The target is ribosome maturation factor RimM.

Target sequence: MPAGLICIARIGAPHGVRGAMRLWSFTAEPLAVMDYGPLATKDGARSFEIATARPAKDHLVVTLKGVATREEAERLNGLELYVPRDRLPPTEDGEYYHADLIGLPAITPAGEPLGRVLAIHNFGAGDIIEIAPPQGATLLLPFTNAVVPTVDLTAGHVVIELPTEIEGDTPNHPEA

Starting binder: GYRRRTVDVYLSHMGREYVLIMPYEYETDEDPEESRRENREYALMLARRYAALLLAILKAAAQ

Modelled complex:
Amino acid sequence: MPAGLICIARIGAPHGVRGAMRLWSFTAEPLAVMDYGPLATKDGARSFEIATARPAKDHLVVTLKGVATREEAERLNGLELYVPRDRLPPTEDGEYYHADLIGLPAITPAGEPLGRVLAIHNFGAGDIIEIAPPQGATLLLPFTNAVVPTVDLTAGHVVIELPTEIEGDTPNHPEA
Amino acid sequence: GYRRRTVDVYLSHMGREYVLIMPYEYETDEDPEESRRENREYALMLARRYAALLLAILKAAAQ
Repeated sequence: MPAGLICIARIGAPHGVRGAMRLWSFTAEPLAVMDYGPLATKDGARSFEIATARPAKDHLVVTLKGVATREEAERLNGLELYVPRDRLPPTEDGEYYHADLIGLPAITPAGEPLGRVLAIHNFGAGDIIEIAPPQGATLLLPFTNAVVPTVDLTAGHVVIELPTEIEGDTPNHPEA
Repeated sequence: GYRRRTVDVYLSHMGREYVLIMPYEYETDEDPEESRRENREYALMLARRYAALLLAILKAAAQ
């Protein structure tokens, strides 16, 4: 079985003239992108190591080993970076494989049912948990501690914490 | 203080409806309008990225 590749970052625009660039980290903690070793292109033809990283408002500013000019950085703009899943840390106590969650009931913190877990989609930007309510649109939620504070395999459920009020912003209906 | 809100992005594929719910927070103390705008824009960027990837997966699975 080949190991899956996980997209964990995307290179953005150059920053400055000495080869730094924006990086959109998709890990739950943005700086954790530095911890997984060489980051590869999807086809595996190239790999990169982050030399430095610092947080900025909505991205990181990074340098990559061997990239020292703005022109070199510009050639990388838009490139997605991957690691094999087997380079991710092993699970610890209280951790779970995503396959173990499929089919579990999803409930609110008050214990009210929301639906069932259909899938967990791994996109490198963090995972998305897919929940099928009994009726209505399927829910797609970030699989983060803030949104999924509890995964209880012994009790057999996940807890989903949504804001109590979802209005405020007019929903955008994307073209499919 | 701060408040928590969502950006909701709807997808349709083969007669099924999905809603991608991306939460964000913003500060209510210093400059709440600017904080909300910046954090909403980031959440929307993430939501659009996830929506595009999810739609591609749904299309590939529907062969």

All structures and outcomes here are computed predictions, and none has been measured.

## Mutant 1: Val9Leu

Val9, in the binder's first strand, rests against target Pro174. What does Val9Leu do?

The mutant ranks about the same, so the starting design remains the template, the best design so far. Leu9 only grazes target Asn172. Binder Arg3 and Arg5 gain contacts with target Glu165, without evident benefit.

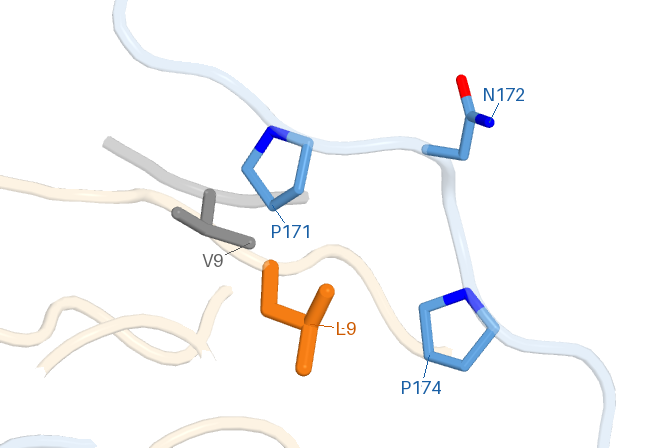
Val9Leu near target Pro171, Asn172 and Pro174, with the old side chain gray, the new one orange and target residues blue. Dashes in these pictures mark polar contacts in a single prediction; only those that persist from model to model count as bonds in the text.

## Mutant 2: Thr6Ile and Leu54Lys

The binder's first-strand Thr6 touches target Pro163, and its helical Leu54 meets target His121 and Leu140. How do Thr6Ile and Leu54Lys fare together?

They rank worse and are dropped. No reliable pose emerges. Isoleucine may crowd the strand, or lysine may bury a charge, but their effects cannot be separated.

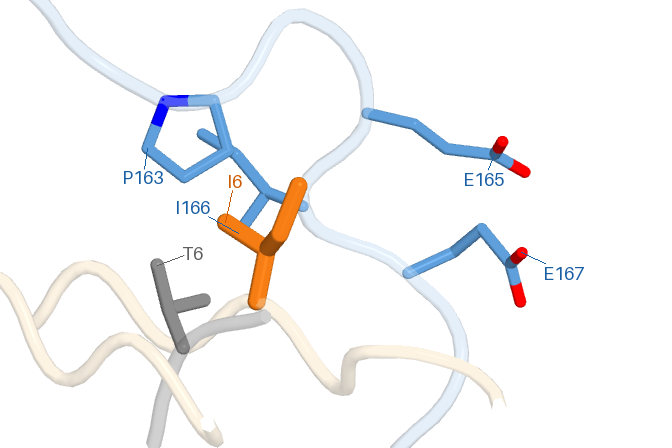
Thr6Ile overlaid on the template's pose, near target Pro163, Glu165, Ile166 and Glu167.

## Mutant 3: Tyr10Thr and Tyr50Gly

Binder Tyr10, in the first strand, contacts target Pro171 and His173. In the helix, binder Tyr50 lies against target Phe123 and Ile128 and hydrogen-bonds to the Ala125 backbone. What follows from Tyr10Thr with Tyr50Gly?

The pair ranks worse, leaving the template in place. The binder's placement becomes uncertain, possibly because aromatic packing is lost or glycine loosens the helix.

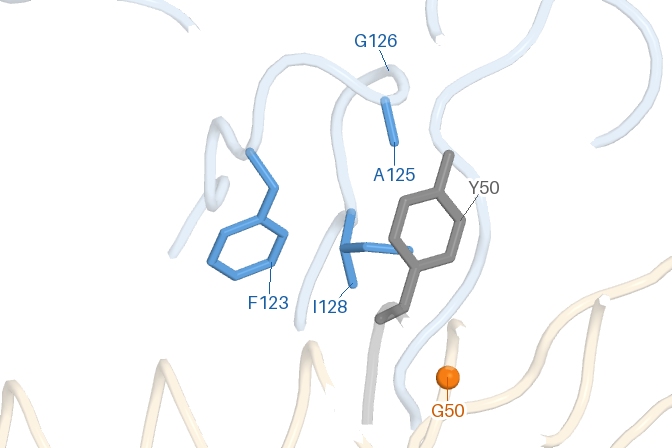
Tyr50Gly overlaid on the template's pose, near target Phe123, Ala125 and Ile128.

## Mutant 4: Tyr10Thr

What if Tyr10Thr alone removes the ring beside target Pro171 and His173?

The ranking hardly moves, and the template stays. The pose shifts, Thr10 has no lasting partner, and binder Val19 leaves target Leu139. This ring seems dispensable, which implicates Tyr50Gly in the previous result.

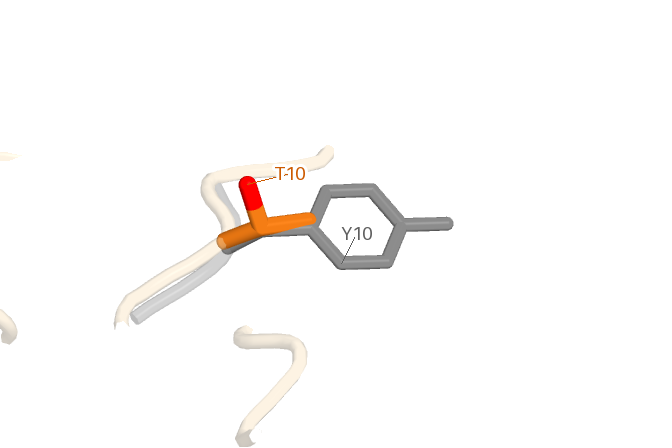
Tyr10Thr, with no target residue close enough to draw.

## Mutant 5: Tyr18Thr

Tyr18, in the binder's second strand, lies against target Thr138 and Leu140. How does Tyr18Thr compare?

It ranks worse and is set aside. No dependable complex is predicted. Threonine suits strands but probably cannot cover the surface that the ring does.

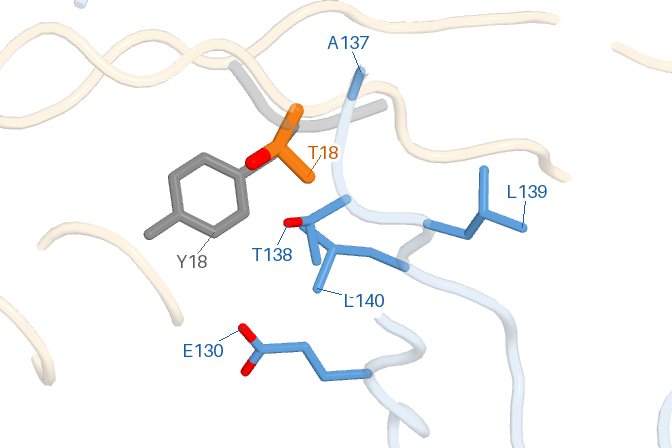
Tyr18Thr overlaid on the template's pose, near target Glu130, Thr138 and Leu140.

## Mutant 6: Glu17Asn and Leu20Met

In the binder's second strand, Glu17 touches target Ala137 and pairs backbones with Thr138, while binder Leu20 meets target Ile128 and Leu140. What do Glu17Asn and Leu20Met do?

This mutant ranks better and becomes the template. The pose shifts, but both positions keep their partners. Flexible methionine may fit the hydrophobic patch more closely, though this comparison isolates neither change.

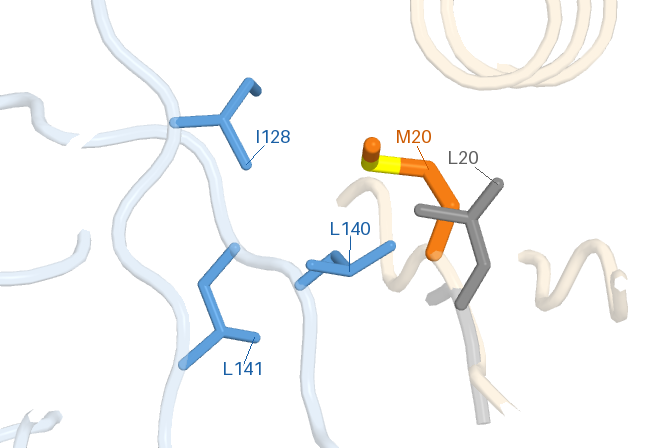
Leu20Met beside target Ile128, Leu140 and Leu141.

## Mutant 7: Thr6Ala

Binder Thr6 starts out against target Pro163. Where does Thr6Ala rank?

It ranks better and is carried forward. In a shifted pose, Ala6 touches target Pro163 and Ile166 and forms backbone hydrogen bonds with Glu165 and Glu167. Binder Asp8 also engages target Ile166 and the Glu167 backbone, and binder Val19 reaches target Ala137. A smaller side chain plausibly lets the strands approach and pair.

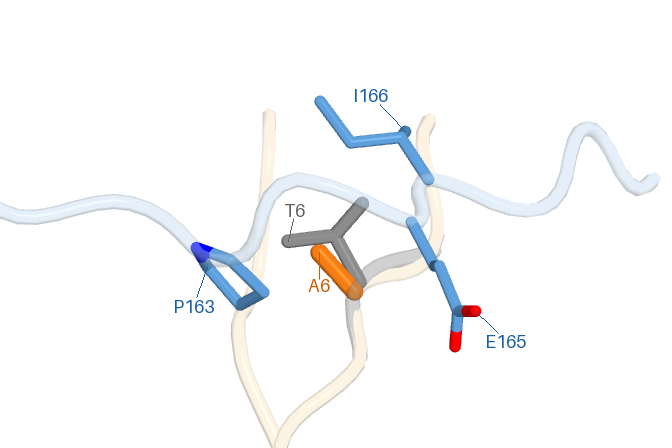
Thr6Ala in the new pose, beside target Pro163, Glu165 and Ile166.

## Mutant 8: Asn17Glu

Binder Asn17 contacts target Ala137 and the Thr138 backbone. What happens when Asn17Glu restores the original residue?

The result is about level, so Asn17 stays. Glutamate keeps both contacts, and binder Ile21 gains target Pro163. This suggests that Leu20Met supplies the gain in mutant 6.

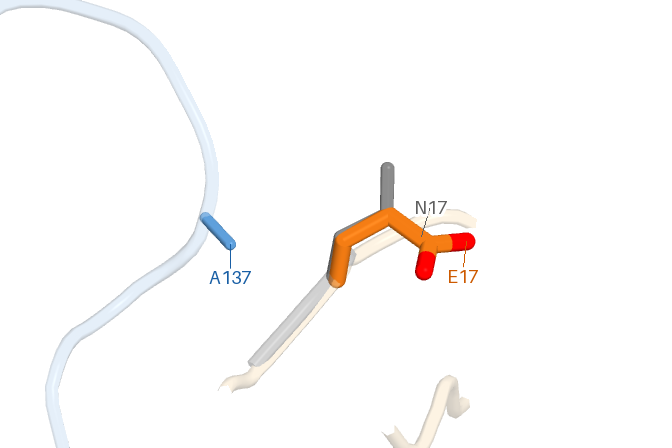
Asn17Glu in the new pose, beside target Ala137.

## Mutant 9: Leu53Asp

Leu53, on the binder's helix, leans on target Phe123. How does the design respond to Leu53Asp?

Its rank is essentially unchanged, and leucine is retained. Asp53 still touches Phe123, perhaps from a site exposed enough to keep its charge in water.

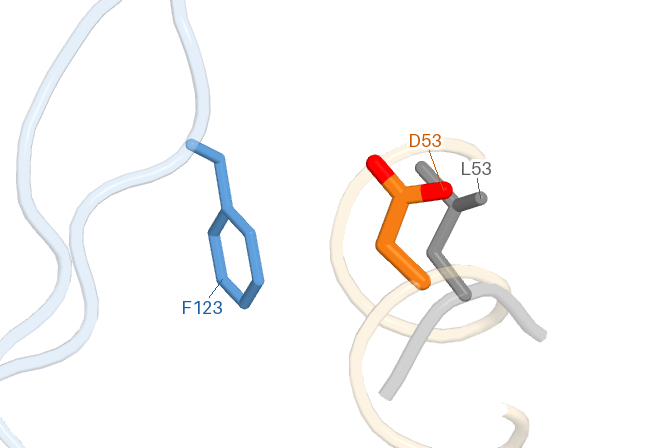
Leu53Asp beside target Phe123.

## Mutant 10: Asn39Glu

The binder's helical Asn39 just brushes target Arg22, Trp24 and Asp58. What does Asn39Glu do?

It ranks alongside the template and is not kept. Glu39 finds no stable partner, so this position probably lies outside the working interface.

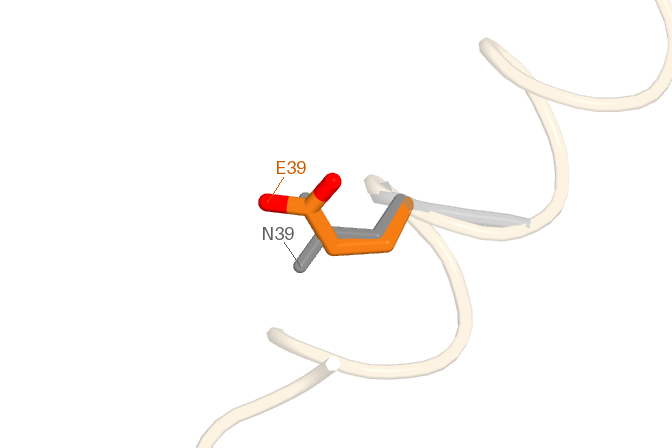
Asn39Glu, with no target residue near enough to show.

## Mutant 11: Asn17Pro

Binder Asn17 sits against target Ala137, with its backbone bonded to target Thr138. What is the effect of Asn17Pro?

The mutant ranks far worse and is discarded. No convincing pose remains. Proline lacks an amide hydrogen and restricts the backbone, which likely disrupts the pairing that asparagine and glutamate both allow.

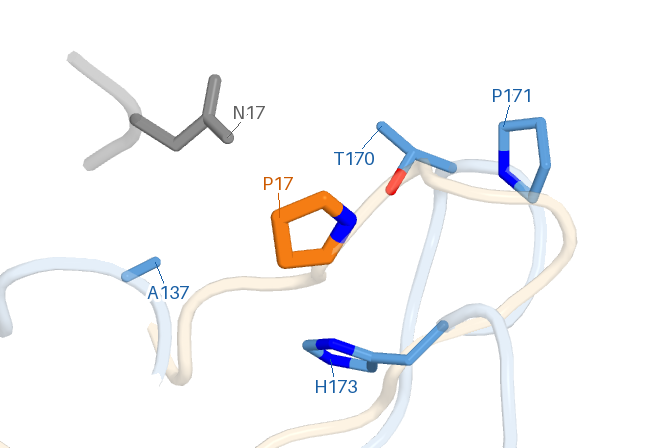
Asn17Pro overlaid on the template's pose, near target Ala137, Thr170, Pro171 and His173.

## Mutant 12: Ile21Phe

Ile21, in the binder's second strand, pairs backbones with target Leu140 and nestles against Leu141 and Ile166. How does Ile21Phe fare?

It ranks worse, so isoleucine stays. Phe21 keeps those contacts and adds target Pro163, but the pose shifts. Binder Ala6, Asp8 and Val19 lose contacts with target Ile166, Glu167 and Ala137, respectively. The ring may wedge neighboring strands apart.

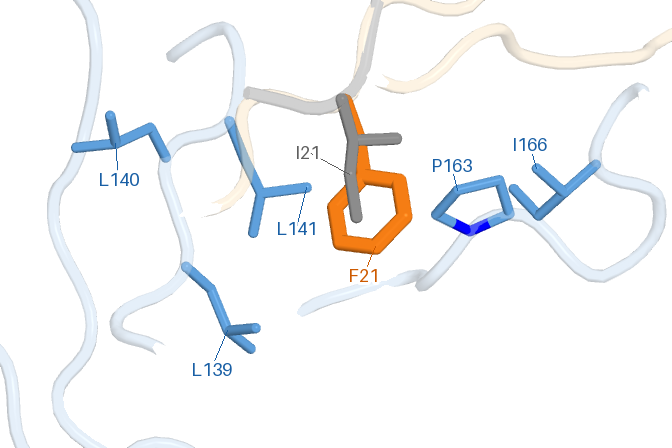
Ile21Phe in the new pose, among target Leu139, Leu141, Pro163 and Ile166.

## Mutant 13: Leu54Phe

On the helix, binder Leu54 now touches target His121, Phe123 and Leu140. How does Leu54Phe fare?

Ranking better, it becomes the template. Phe54 keeps those partners and reaches target Glu130, while binder Arg40 gains a hydrogen bond to the backbone of target Gly168. The broader ring likely fills this partly aromatic patch more completely.

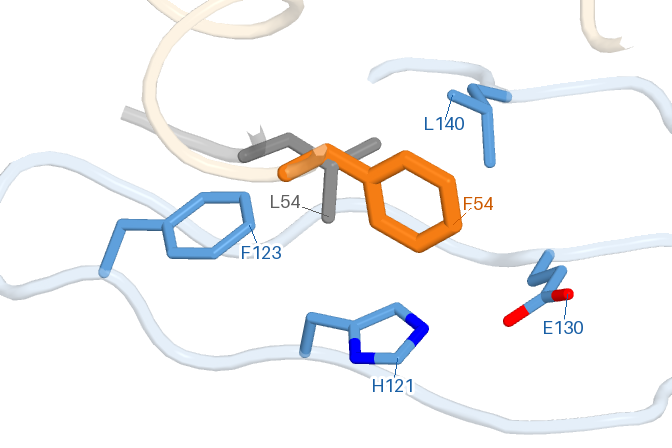
Leu54Phe among target His121, Phe123, Glu130 and Leu140.

## Mutant 14: Asn17Tyr

Binder Asn17 still meets target Ala137 and the Thr138 backbone. What comes of Asn17Tyr?

It ranks far worse, and the template stands. The binder cannot be placed with confidence. Tyrosine can make the same backbone bonds as asparagine or glutamate, so its bulk may be the obstacle.

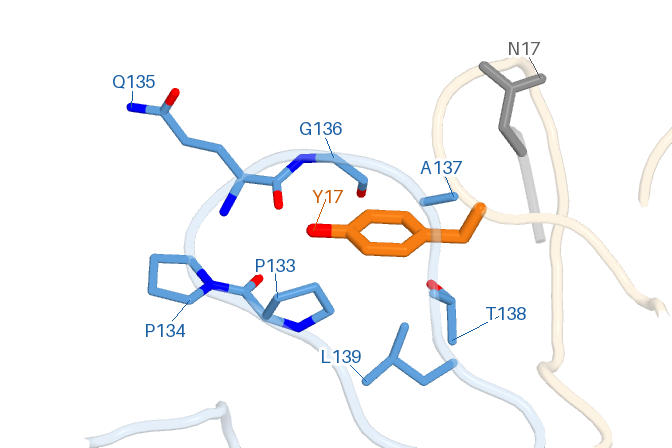
Asn17Tyr overlaid on the template's pose, near target Pro133 through Leu139.

## Mutant 15: Tyr18Asn

In this template, binder Tyr18 rests on target Thr138. Where does Tyr18Asn leave the design?

The design ranks far worse, so tyrosine remains. No trustworthy pose is found. Like threonine, asparagine probably gives up the ring's packing, and it is also less suited to strands.

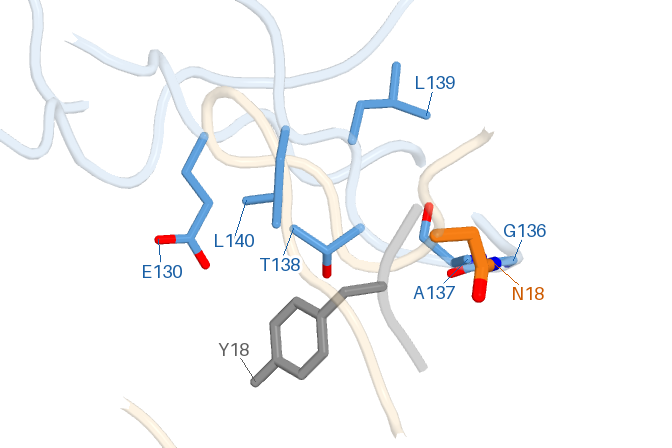
Tyr18Asn overlaid on the template's pose, near target Glu130, Thr138 and Leu140.

## Mutant 16: Ile57Lys

Ile57, on the binder's helix, touches target Phe123. What does Ile57Lys do?

The mutant ranks better and is adopted. Lys57 keeps that contact and both touches and hydrogen-bonds to target His121. Its hydrocarbon stem apparently preserves packing while its amine adds a polar link.

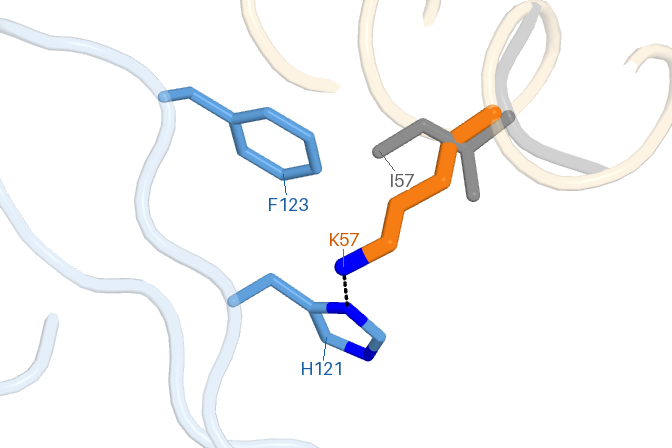
Ile57Lys in the new pose, beside target His121 and Phe123.

## What RimM wants from a binder

The best design carries Thr6Ala, Glu17Asn, Leu20Met, Leu54Phe and Ile57Lys. It ranks far better than the start, and its interface is predicted with confidence.

Final binder: GYRRRAVDVYLSHMGRNYVMIMPYEYETDEDPEESRRENREYALMLARRYAALFLAKLKAAAQ

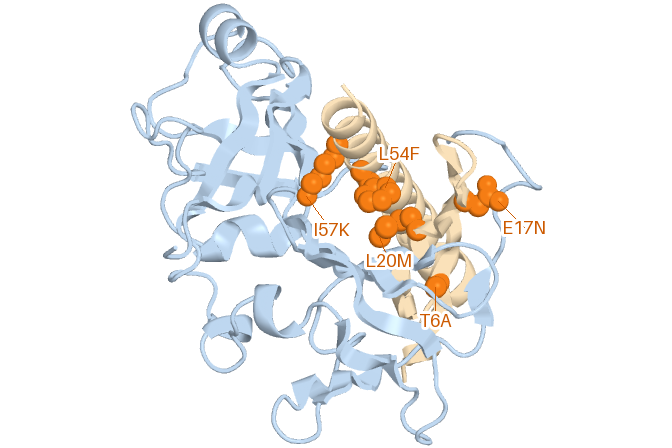
The final complex, with the target pale blue, the binder pale orange and side chains that differ from the start as orange spheres.

The predictions favor a binder that pairs backbones with two target strands. Along target Thr138 to Leu140, they favor asparagine or glutamate at binder position 17, tyrosine at 18, probably methionine at 20, and isoleucine over phenylalanine at 21. Along target Glu165 to Glu167, they favor a small alanine at binder position 6. Binder arginines form salt bridges with those glutamates, though no mutant tests them.

On the binder's helix, facing the patch around target His121, Phe123 and Ile128, the predictions favor phenylalanine at 54, lysine at 57 and, by inference, tyrosine at 50. Binder positions 9, 10, 39 and 53 tolerate the changes tried. The predictions disfavor proline or tyrosine at 17, small polar residues at 18, a bulky ring at 21 and probably glycine at 50. Isoleucine at 6 and lysine at 54 are disfavored as a pair, with neither tested alone.